# Mutational analysis of an antibody Fv against a Leisingera cupin domain

Target sequence: MTDSRLAEGPHFTRRAADAEIRAQLSNWEIWECKEPDFSYTYDQSVTLHVNQGAATLAFSDGSSVDLLQGDVLTIRKGISADWTIPDGIQNSYELHND

Starting antibody Fv: VH: EVQLVESGGGLVQPGGSLRLSCAASGFTFDDYYMNWVRQAPGKGLEWVSYILLSGITTYYADSVKGRFTISRDNAKNSLYLQMNSLRAEDTAVYYCARQPAGGPFLRWFDHWGQGTLVTVSS VL: DIQLTQSPSSLSASVGDRVTITCQASQDSGSKLNWYQQKPGKAPKLLIYDTNKLHTGVPSRFSGSGSGTDFTFTISSLQPEDIATYYCQQYQYLGPYTFGGGTKVEIK

Here is the predicted structure of the unmutated complex.
């Protein structure tokens, strides 16, 4: 099986949601954002699932990733991201204890 | 110029109901999460509930779950708290407070209303 | 739920004194803590967010520090207008927001 959504960077992994992740989403916290762009520094790793909407993240190390509905993104701590959100996003997420 | 104005407080008997309102102005209301926080007379602050941007996703403190319902009307720039099955321990000043939503971990209340008093007493 | 213990519950100090308030979390929740000021008869006001960042318009005599379970709020030179109760507040994954019990600061 090939994951057409798989992408890897120094501080991130994007992949398509699988059945295990989808089963866990009800236990994850939801956040929503309509702000068209913002910056955030990750001092904890996070895994998120895009429930609705889309975004692009530009990381402080020069790498980038796009997000579409159904994507799972893990961001490893120690990096900042500039988010661009063209028409709102809703994510489920889980912070790592690290 | 950010303003949050609570209303709807008053005296009610145990078991009764009240609906609180919070009118927002001076900012784009539907860009912010909204919260209710209460303070019993002479006591500290207790978070009650919050609601995300669209109004679909809500969270409650265990002490009010099943009795209170938070809602918002983004077209009217208004936040509500429907309080049912009220108890004496619900007596408090109720504040509405806004929370930034420009990232997953913006979890502070950067502006508060002046509060509305709810007294639950026989 | 994470419990927050503030110390002291009250204090009295002179104008110009350095005032230190501590907030201890019952467990590490990612090292994020906020501080609010509530003057008598008024609503709370955000002073410090994300442990050590000053909210817009807050005087520089206020500061915050800490990590893990141990956090500190400092007023470098107490002023008469700083008479208030100060609350710490934490957030945690899927948990409620939790406030400390408050610290009442008075001028002697």
């Amino acid at each position: 099986m090939t994951d057409s959504r798989l992408a890897e960077g120094p501080h991130f992994t994007r992949r398509a949601a699988d059945a295990e992740i989808r089963a866990q989403l009800s236990n994850w916290e939801i956040w929503e954002c309509k702000e068209p762009d913002f910056s955030y520094t990750y001092d904890q790793s996070v895994t998120l699932h895009v429930n609705q909407g889309a975004a692009t993240l530009a990381f402080s190390d020069g790498s980038s990733v796009d997000l579409l509905q159904g994507d799972v993104l893990t961001i490893r701590k120690g990096i900042s991201a500039d988010w661009t959100i063209p028409d709102g996003i809703q994510n489920s997420y889980e912070l790592h204890n690290d | 110029e950010v303003q949050l104005v609570e209303s709807g407080g008053g005296l009610v008997q145990p078991g009764g109901s009240l609906r609180l309102s919070c009118a927002a102005s001076g900012f784009t209301f539907d860009d912010y999460y909204m919260n209710w926080v209460r303070q019993a007379p002479g006591k500290g602050l207790e978070w009650v509930s919050y609601i995300l941007l669209s109004g679909i996703t809500t969270y409650y403190a265990d002490s009010v779950k099943g009795r209170f319902t938070i809602s918002r009307d983004n077209a009217k720039n208004s936040l509500y708290l429907q309080m049912n099955s009220l108890r004496a321990e619900d007596t408090a000043v109720y504040y509405c407070a806004r929370q930034p939503a420009g990232g997953p971990f913006l979890r502070w209340f950067d502006h508060w209303g002046q509060g509305t008093l709810v007294t639950v007493s026989s | 739920d994470i419990q927050l213990t503030q110390s002291p519950s009250s204090l009295s100090a002179s104008v110009g004194d350095r005032v230190t308030i501590t907030c201890q979390a019952s467990q590490d929740s990612g090292s994020k803590l906020n501080w609010y000021q509530q003057k008598p008869g008024k609503a709370p006001k955000l002073l410090i967010y994300d442990t050590n960042k000053l909210h817009t318009g807050v005087p520089s005599r206020f500061s915050g520090s800490g990590s893990g379970t141990d956090f500190t709020f400092t007023i470098s030179s107490l002023q008469p207008e700083d008479i208030a109760t100060y609350y710490c507040q934490q957030y945690q994954y899927l948990g409620p927001y939790t406030f400390g019990g408050g610290t009442k600061v008075e001028i002697k």

The target is an (S)-ureidoglycine aminohydrolase cupin domain-containing protein from Leisingera. The site consists largely of strands and adjoining loops, within target residues Asn27 to Val46 and Gln90 to Leu95. It mixes acidic residues, including Glu29, Glu32 and Asp43, with aromatic ones such as Trp31, Phe38 and Tyr40. Numbering is sequential along each chain and follows no antibody scheme.

Nothing here is measured: the structures are predicted, and every outcome rests on a computed score.

## 1. Heavy-chain position 33

Mutating heavy-chain tyrosine 33 to phenylalanine gives a variant that is inferior by the score to the parent sequence, meaning the best design so far. In CDR-H1, Tyr33 rests against target Glu32 and hydrogen bonds to its backbone. The variant cannot be placed reliably on the target. Because phenylalanine lacks only the hydroxyl, that hydrogen bond probably matters.

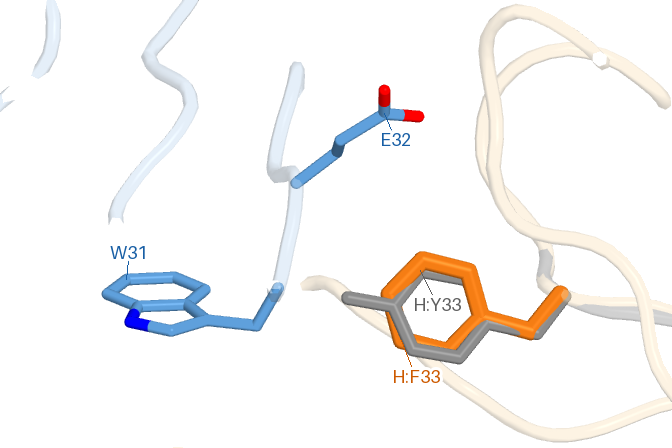
Heavy-chain tyrosine 33 to phenylalanine is overlaid on the parent pose, with the old side chain gray, the new one orange, and target Trp31 and Glu32 blue. Only one of the repeated predictions is pictured each time, with dashes for its possible hydrogen bonds; the text goes by what most predictions agree on, which may be fewer bonds.

## 2. Heavy-chain positions 54 and 105

Two heavy-chain mutations, serine 54 to asparagine and phenylalanine 105 to methionine, are together inferior by the score. Ser54 hydrogen bonds to target Glu32 through both backbone and side chain, while Phe105 lies among target Tyr40, Tyr42, Val46, Tyr93 and Leu95. Flexible methionine may suit this aromatic patch less well than a ring, but the variant's pose is uncertain and neither mutation is tested alone.

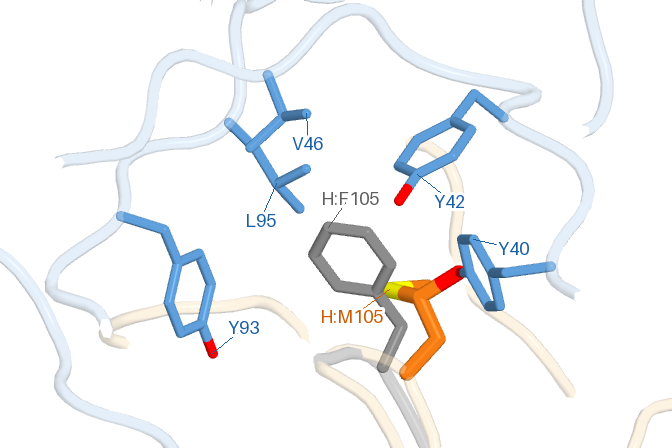
Heavy-chain phenylalanine 105 to methionine is shown with target Tyr40, Tyr42, Val46, Tyr93 and Leu95.

## 3. Heavy-chain position 102

Heavy-chain glycine 102 to alanine is superior by the score and enters the parent sequence. The glycine, in CDR-H3, only grazes target Cys33, Glu35 and Phe38. Alanine packs against Glu35, and heavy-chain Ala101 gains a backbone hydrogen bond to target Trp31. The added methyl group plausibly fills a small gap while restraining the loop.

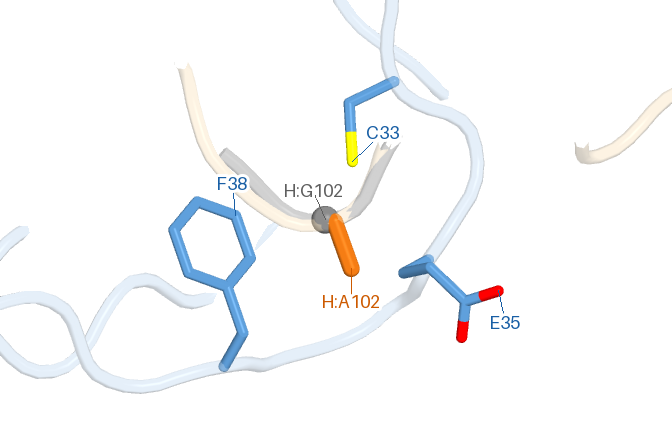
Heavy-chain glycine 102 to alanine appears beside target Cys33, Glu35 and Phe38.

## 4. Heavy-chain position 103 and light-chain position 93

Combining heavy-chain glycine 103 to arginine with light-chain tyrosine 93 to phenylalanine proves inferior by the score. Gly103 makes a backbone hydrogen bond to target Trp31, whereas arginine finds no stable contact. Light-chain Phe93 still packs against target Glu29 and Tyr93 and adds Glu94, but lacks the hydroxyl that bonds to the backbone of target Tyr93. Either lost bond could contribute.

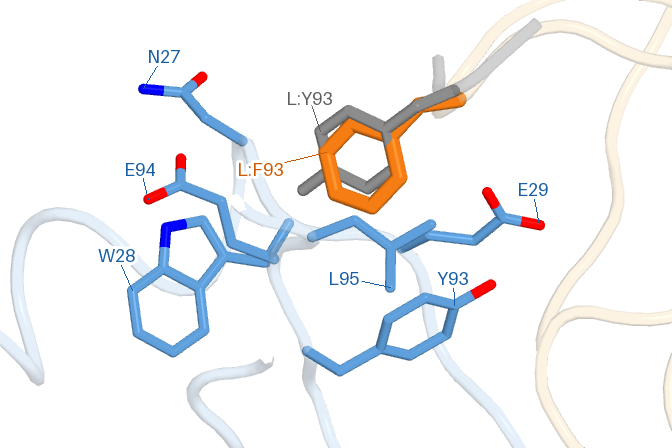
Light-chain tyrosine 93 to phenylalanine is drawn with target residues including Glu29, Tyr93 and Glu94.

## 5. Heavy-chain position 54 and light-chain position 94

By the score, heavy-chain serine 54 to glycine with light-chain leucine 94 to phenylalanine is inferior. Gly54 keeps the backbone hydrogen bond to target Glu32 but forfeits the side-chain one. Phe94 retains leucine's contacts with target Glu29 and extends to Asn27 and Trp28, while heavy-chain Phe105 leaves target Tyr42. The extra packing apparently fails to offset the losses, although the two mutations' effects cannot be separated.

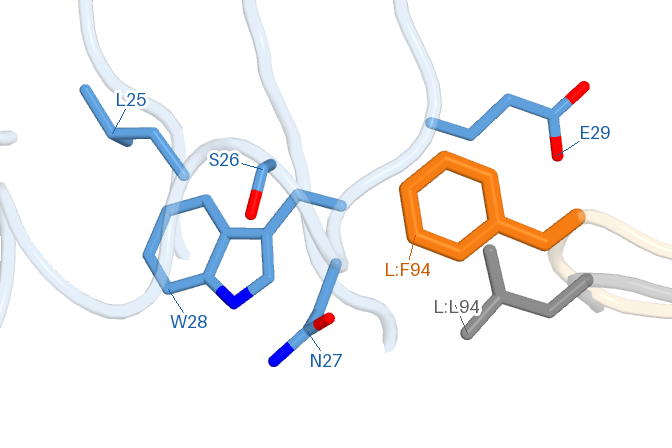
Light-chain leucine 94 to phenylalanine is shown near target Asn27, Trp28 and Glu29.

## 6. Heavy-chain position 101

The variant carrying heavy-chain alanine 101 to tyrosine is far inferior by the score. Ala101 hydrogen bonds to target Trp31 through its backbone, which tyrosine could in principle also do. No dependable pose emerges, so the contacts leave the size of the decline unexplained.

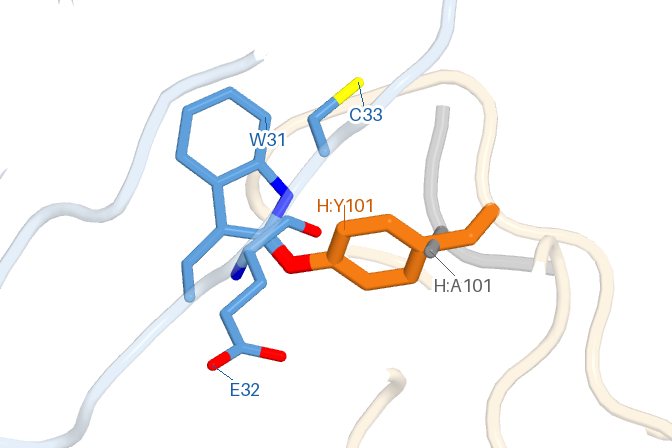
Heavy-chain alanine 101 to tyrosine appears with target Trp31, Glu32 and Cys33.

## 7. Heavy-chain position 103

On its own, heavy-chain glycine 103 to arginine is far inferior by the score. The backbone hydrogen bond to target Trp31 gives way to a glancing contact with Phe38, and light-chain Leu94 stops packing against target Glu29. Glycine may permit a close approach or loop shape that arginine cannot. This mutation could thus account for the decline in variant 4, where the light-chain mutation may even soften it.

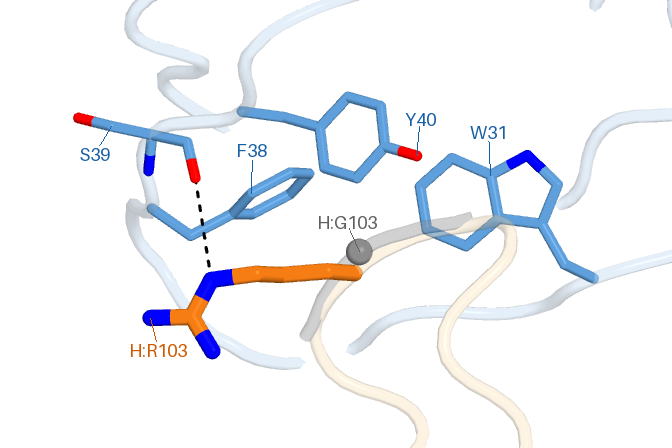
Heavy-chain glycine 103 to arginine is drawn beside target Trp31, Phe38, Ser39 and Tyr40.

## 8. Heavy-chain position 107

Changing heavy-chain arginine 107 to isoleucine leaves the design far inferior by the score. Arg107 links two target strands through a salt bridge to Glu29 and a hydrogen bond to Tyr93. Short, nonpolar isoleucine can supply neither, which probably explains why the prediction settles on no clear arrangement.

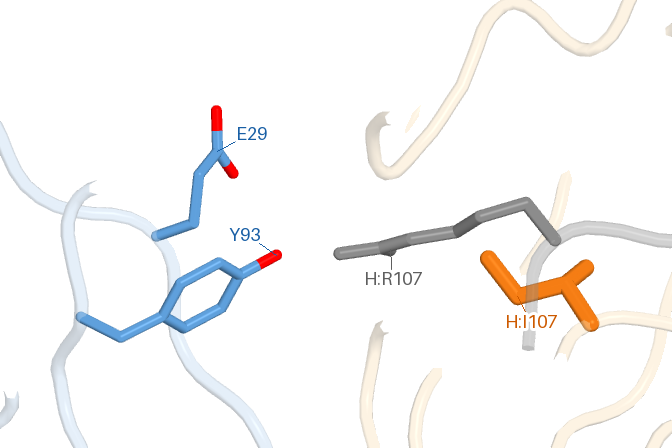
Heavy-chain arginine 107 to isoleucine is shown with target Glu29 and Tyr93.

## 9. Heavy-chain position 101

With heavy-chain alanine 101 to proline, the variant is far inferior by the score. Proline has no amide hydrogen and restricts the backbone, so it may disrupt the geometry that lets Ala101 bond to target Trp31. The modelled complex is too uncertain to confirm this.

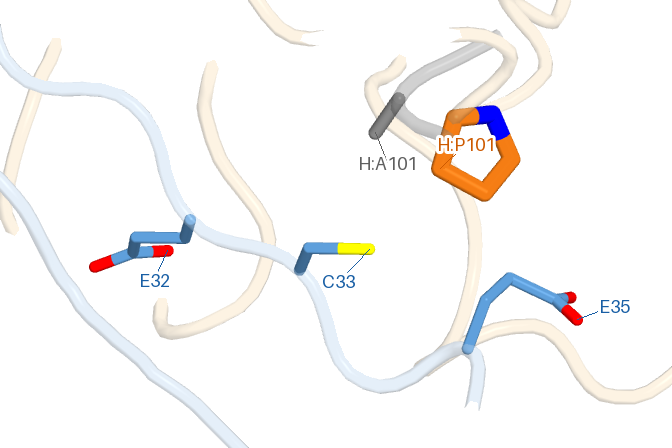
Heavy-chain alanine 101 to proline appears near target Glu32, Cys33 and Glu35.

## 10. Light-chain position 32

Light-chain lysine 32 to glutamine proves superior by the score and is carried forward. Lysine forms a salt bridge from CDR-L1 to target Asp43, which glutamine scarcely reaches. Heavy-chain Pro104 gains packing against target Phe38, and heavy-chain Asp31 no longer lies near the like charge of target Glu35. However, heavy-chain Ala101 loses its bond to target Trp31, and heavy-chain Phe105 its contact with target Tyr42. Reduced repulsion may help, but these mixed changes offer no clear explanation.

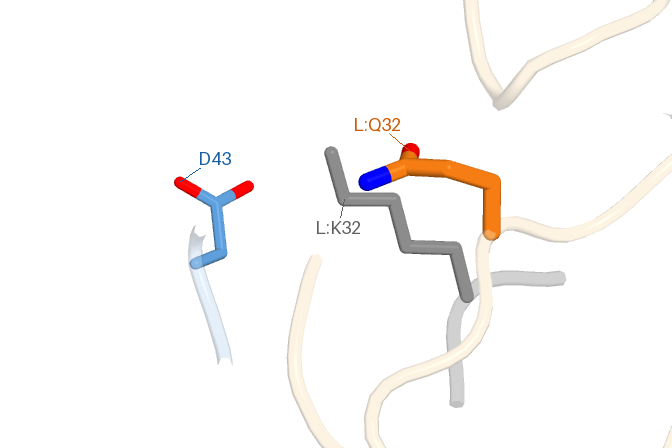
Light-chain lysine 32 to glutamine is drawn with target Asp43.

## 11. Light-chain position 94

Against the new parent sequence, light-chain leucine 94 to glycine is inferior by the score. The backbone hydrogen bond to target Glu29 survives, but the packing disappears. Glu29 also loses its hydrogen bond from heavy-chain Tyr50, its salt bridge with heavy-chain Arg107 and its packing with light-chain Tyr91. Leucine therefore seems to hold the glutamate in place for other partners.

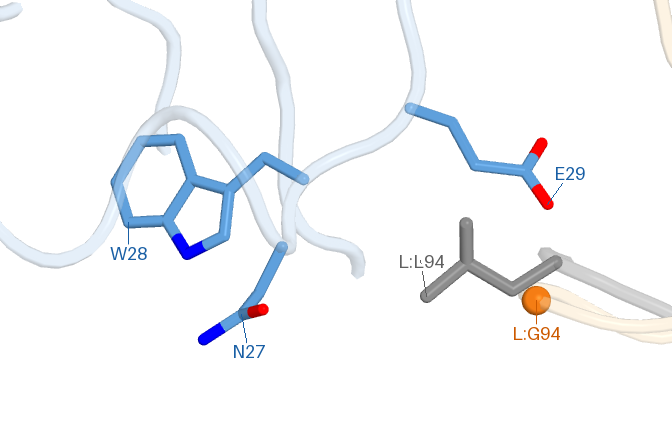
Light-chain leucine 94 to glycine is shown beside target Asn27, Trp28 and Glu29.

## 12. Light-chain position 30

Light-chain glycine 30 to asparagine is roughly equivalent by the score, and the parent sequence stands. Asparagine packs against target Gln44, which glycine only brushes, but heavy-chain Pro104 loses its packing with target Phe38 and Tyr40. The gain and losses may cancel.

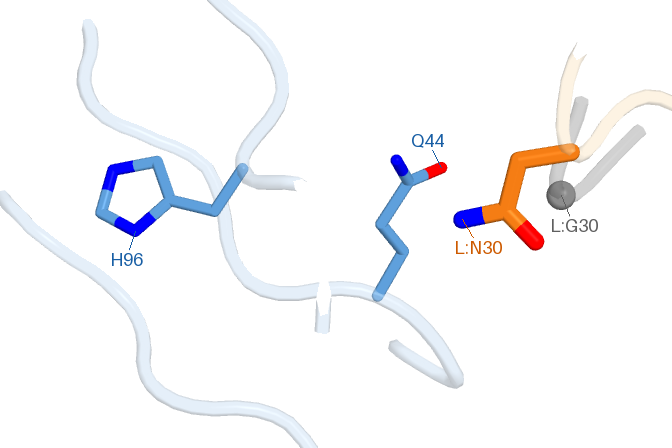
Light-chain glycine 30 to asparagine appears with target Gln44 and His96.

## 13. Heavy-chain position 101

Mutating heavy-chain alanine 101 to valine yields a variant far inferior by the score. In this parent sequence, Ala101 makes only marginal contact with target Glu32 and Cys33, so there is little to lose directly. Valine branches next to the backbone and might distort the loop, though no trustworthy pose is available to show it.

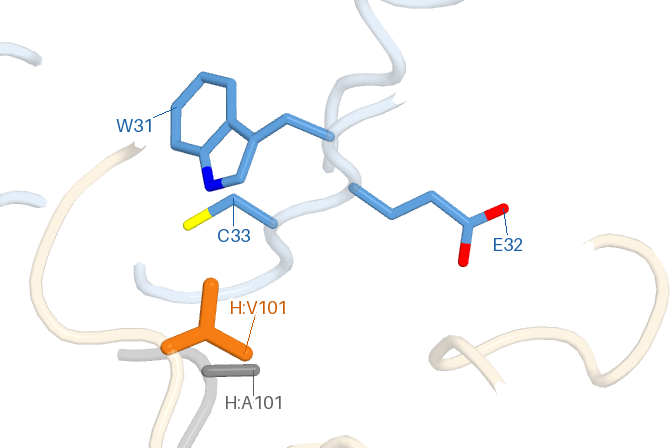
Heavy-chain alanine 101 to valine is drawn near target Trp31, Glu32 and Cys33.

## 14. Heavy-chain position 101 and light-chain position 30

Together, heavy-chain alanine 101 to tryptophan and light-chain glycine 30 to asparagine are superior by the score, and both are retained. Where alanine hardly meets the target, tryptophan lies against Trp31, Cys33, Glu35 and Phe38. Heavy-chain Leu52, Phe105 and Leu106 gain packing with target Trp31, Val46 and Tyr40, respectively. In exchange, heavy-chain Ala102 leaves target Glu35, and heavy-chain Gly103 loses its bond to target Trp31.

Light-chain Asn30, like the glycine, merely skims target Gln44, and it is neutral alone. The gain therefore probably comes from the broad indole ring, although cooperation remains possible. Aromatic character alone seems insufficient, given the result for tyrosine in an earlier parent sequence.

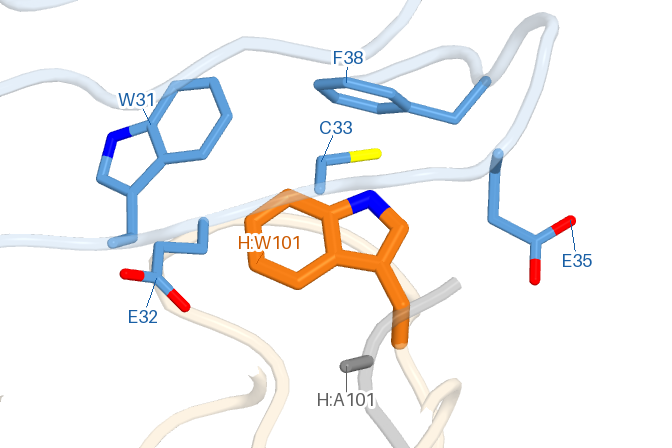
Heavy-chain alanine 101 to tryptophan is shown with target Trp31, Glu32, Cys33, Glu35 and Phe38.

## 15. Heavy-chain positions 101 and 106

The heavy-chain pair of tryptophan 101 to serine and leucine 106 to serine is inferior by the score. Ser101 trades the indole's packing for a backbone hydrogen bond to target Trp31, and Ser106 gives up leucine's contact with target Tyr40. Heavy-chain Ala102 reaches target Phe38, but heavy-chain Leu52, Tyr59 and Phe105 all lose some packing. Small polar side chains probably cover this aromatic surface poorly, though each mutation's share is unknown.

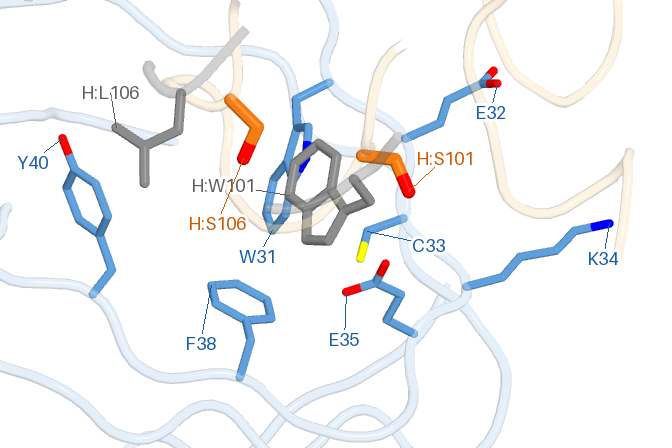
Heavy-chain tryptophan 101 to serine and leucine 106 to serine appear with target residues including Trp31, Phe38 and Tyr40.

## 16. Heavy-chain positions 33 and 59

A variant with heavy-chain tyrosine 33 to asparagine and tyrosine 59 to tryptophan is far inferior by the score. Tyr33 packs against target Glu32 and bonds to its backbone, while Tyr59 packs against target Glu29 and bonds to the backbone of Ile30. Neither replacement maintains a contact. Asparagine is probably too short and tryptophan differently shaped, but their effects are not separated.

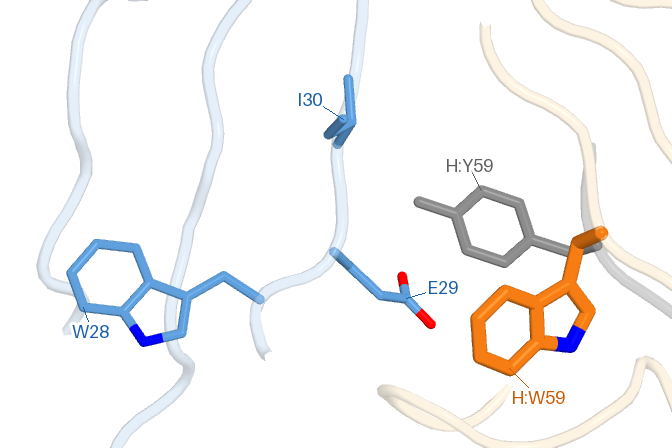
Heavy-chain tyrosine 59 to tryptophan is drawn beside target Trp28, Glu29 and Ile30.

## The final design and what the predictions favor

Variant 14 is the best overall and is far superior to the start by the score, with a confidently predicted interface. It carries heavy-chain Trp101 and Ala102 and light-chain Asn30 and Gln32.

Final sequence: VH: EVQLVESGGGLVQPGGSLRLSCAASGFTFDDYYMNWVRQAPGKGLEWVSYILLSGITTYYADSVKGRFTISRDNAKNSLYLQMNSLRAEDTAVYYCARQPWAGPFLRWFDHWGQGTLVTVSS VL: DIQLTQSPSSLSASVGDRVTITCQASQDSNSQLNWYQQKPGKAPKLLIYDTNKLHTGVPSRFSGSGSGTDFTFTISSLQPEDIATYYCQQYQYLGPYTFGGGTKVEIK

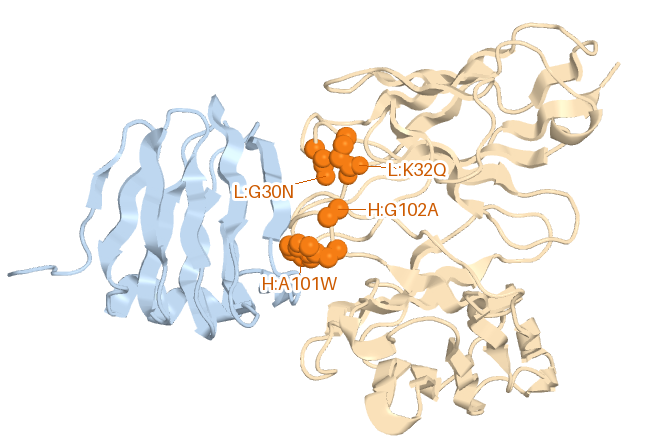
The final complex shows the target in pale blue, the binder in pale orange, and side chains that differ from the start as orange spheres.

The predictions favor precise polar partners along the target strand from Glu29 to Glu32. Heavy-chain Tyr33 and Tyr59 offer hydroxyls to its backbone, and heavy-chain Ser54 bonds to target Glu32. Target Glu29 is best served by positively charged Arg107 and the hydroxyl of Tyr50 on the heavy chain, supported by light-chain Tyr91, Tyr93 and a hydrophobic side chain at 94.

Over the target's aromatic surface, they favor hydrophobic cover from heavy-chain Trp101, Pro104, Phe105 and Leu106, with alanine at 102 and glycine at 103. Neutral glutamine is preferred to lysine at light-chain position 32, despite the lost salt bridge.

They disfavor removing the hydroxyl of heavy-chain Tyr33, replacing heavy-chain Arg107 with isoleucine, or stripping the side chain from light-chain Leu94. Within CDR-H3, they also count strongly against arginine at 103 and tyrosine, proline or valine at 101, a position where exact shape appears to matter more than size.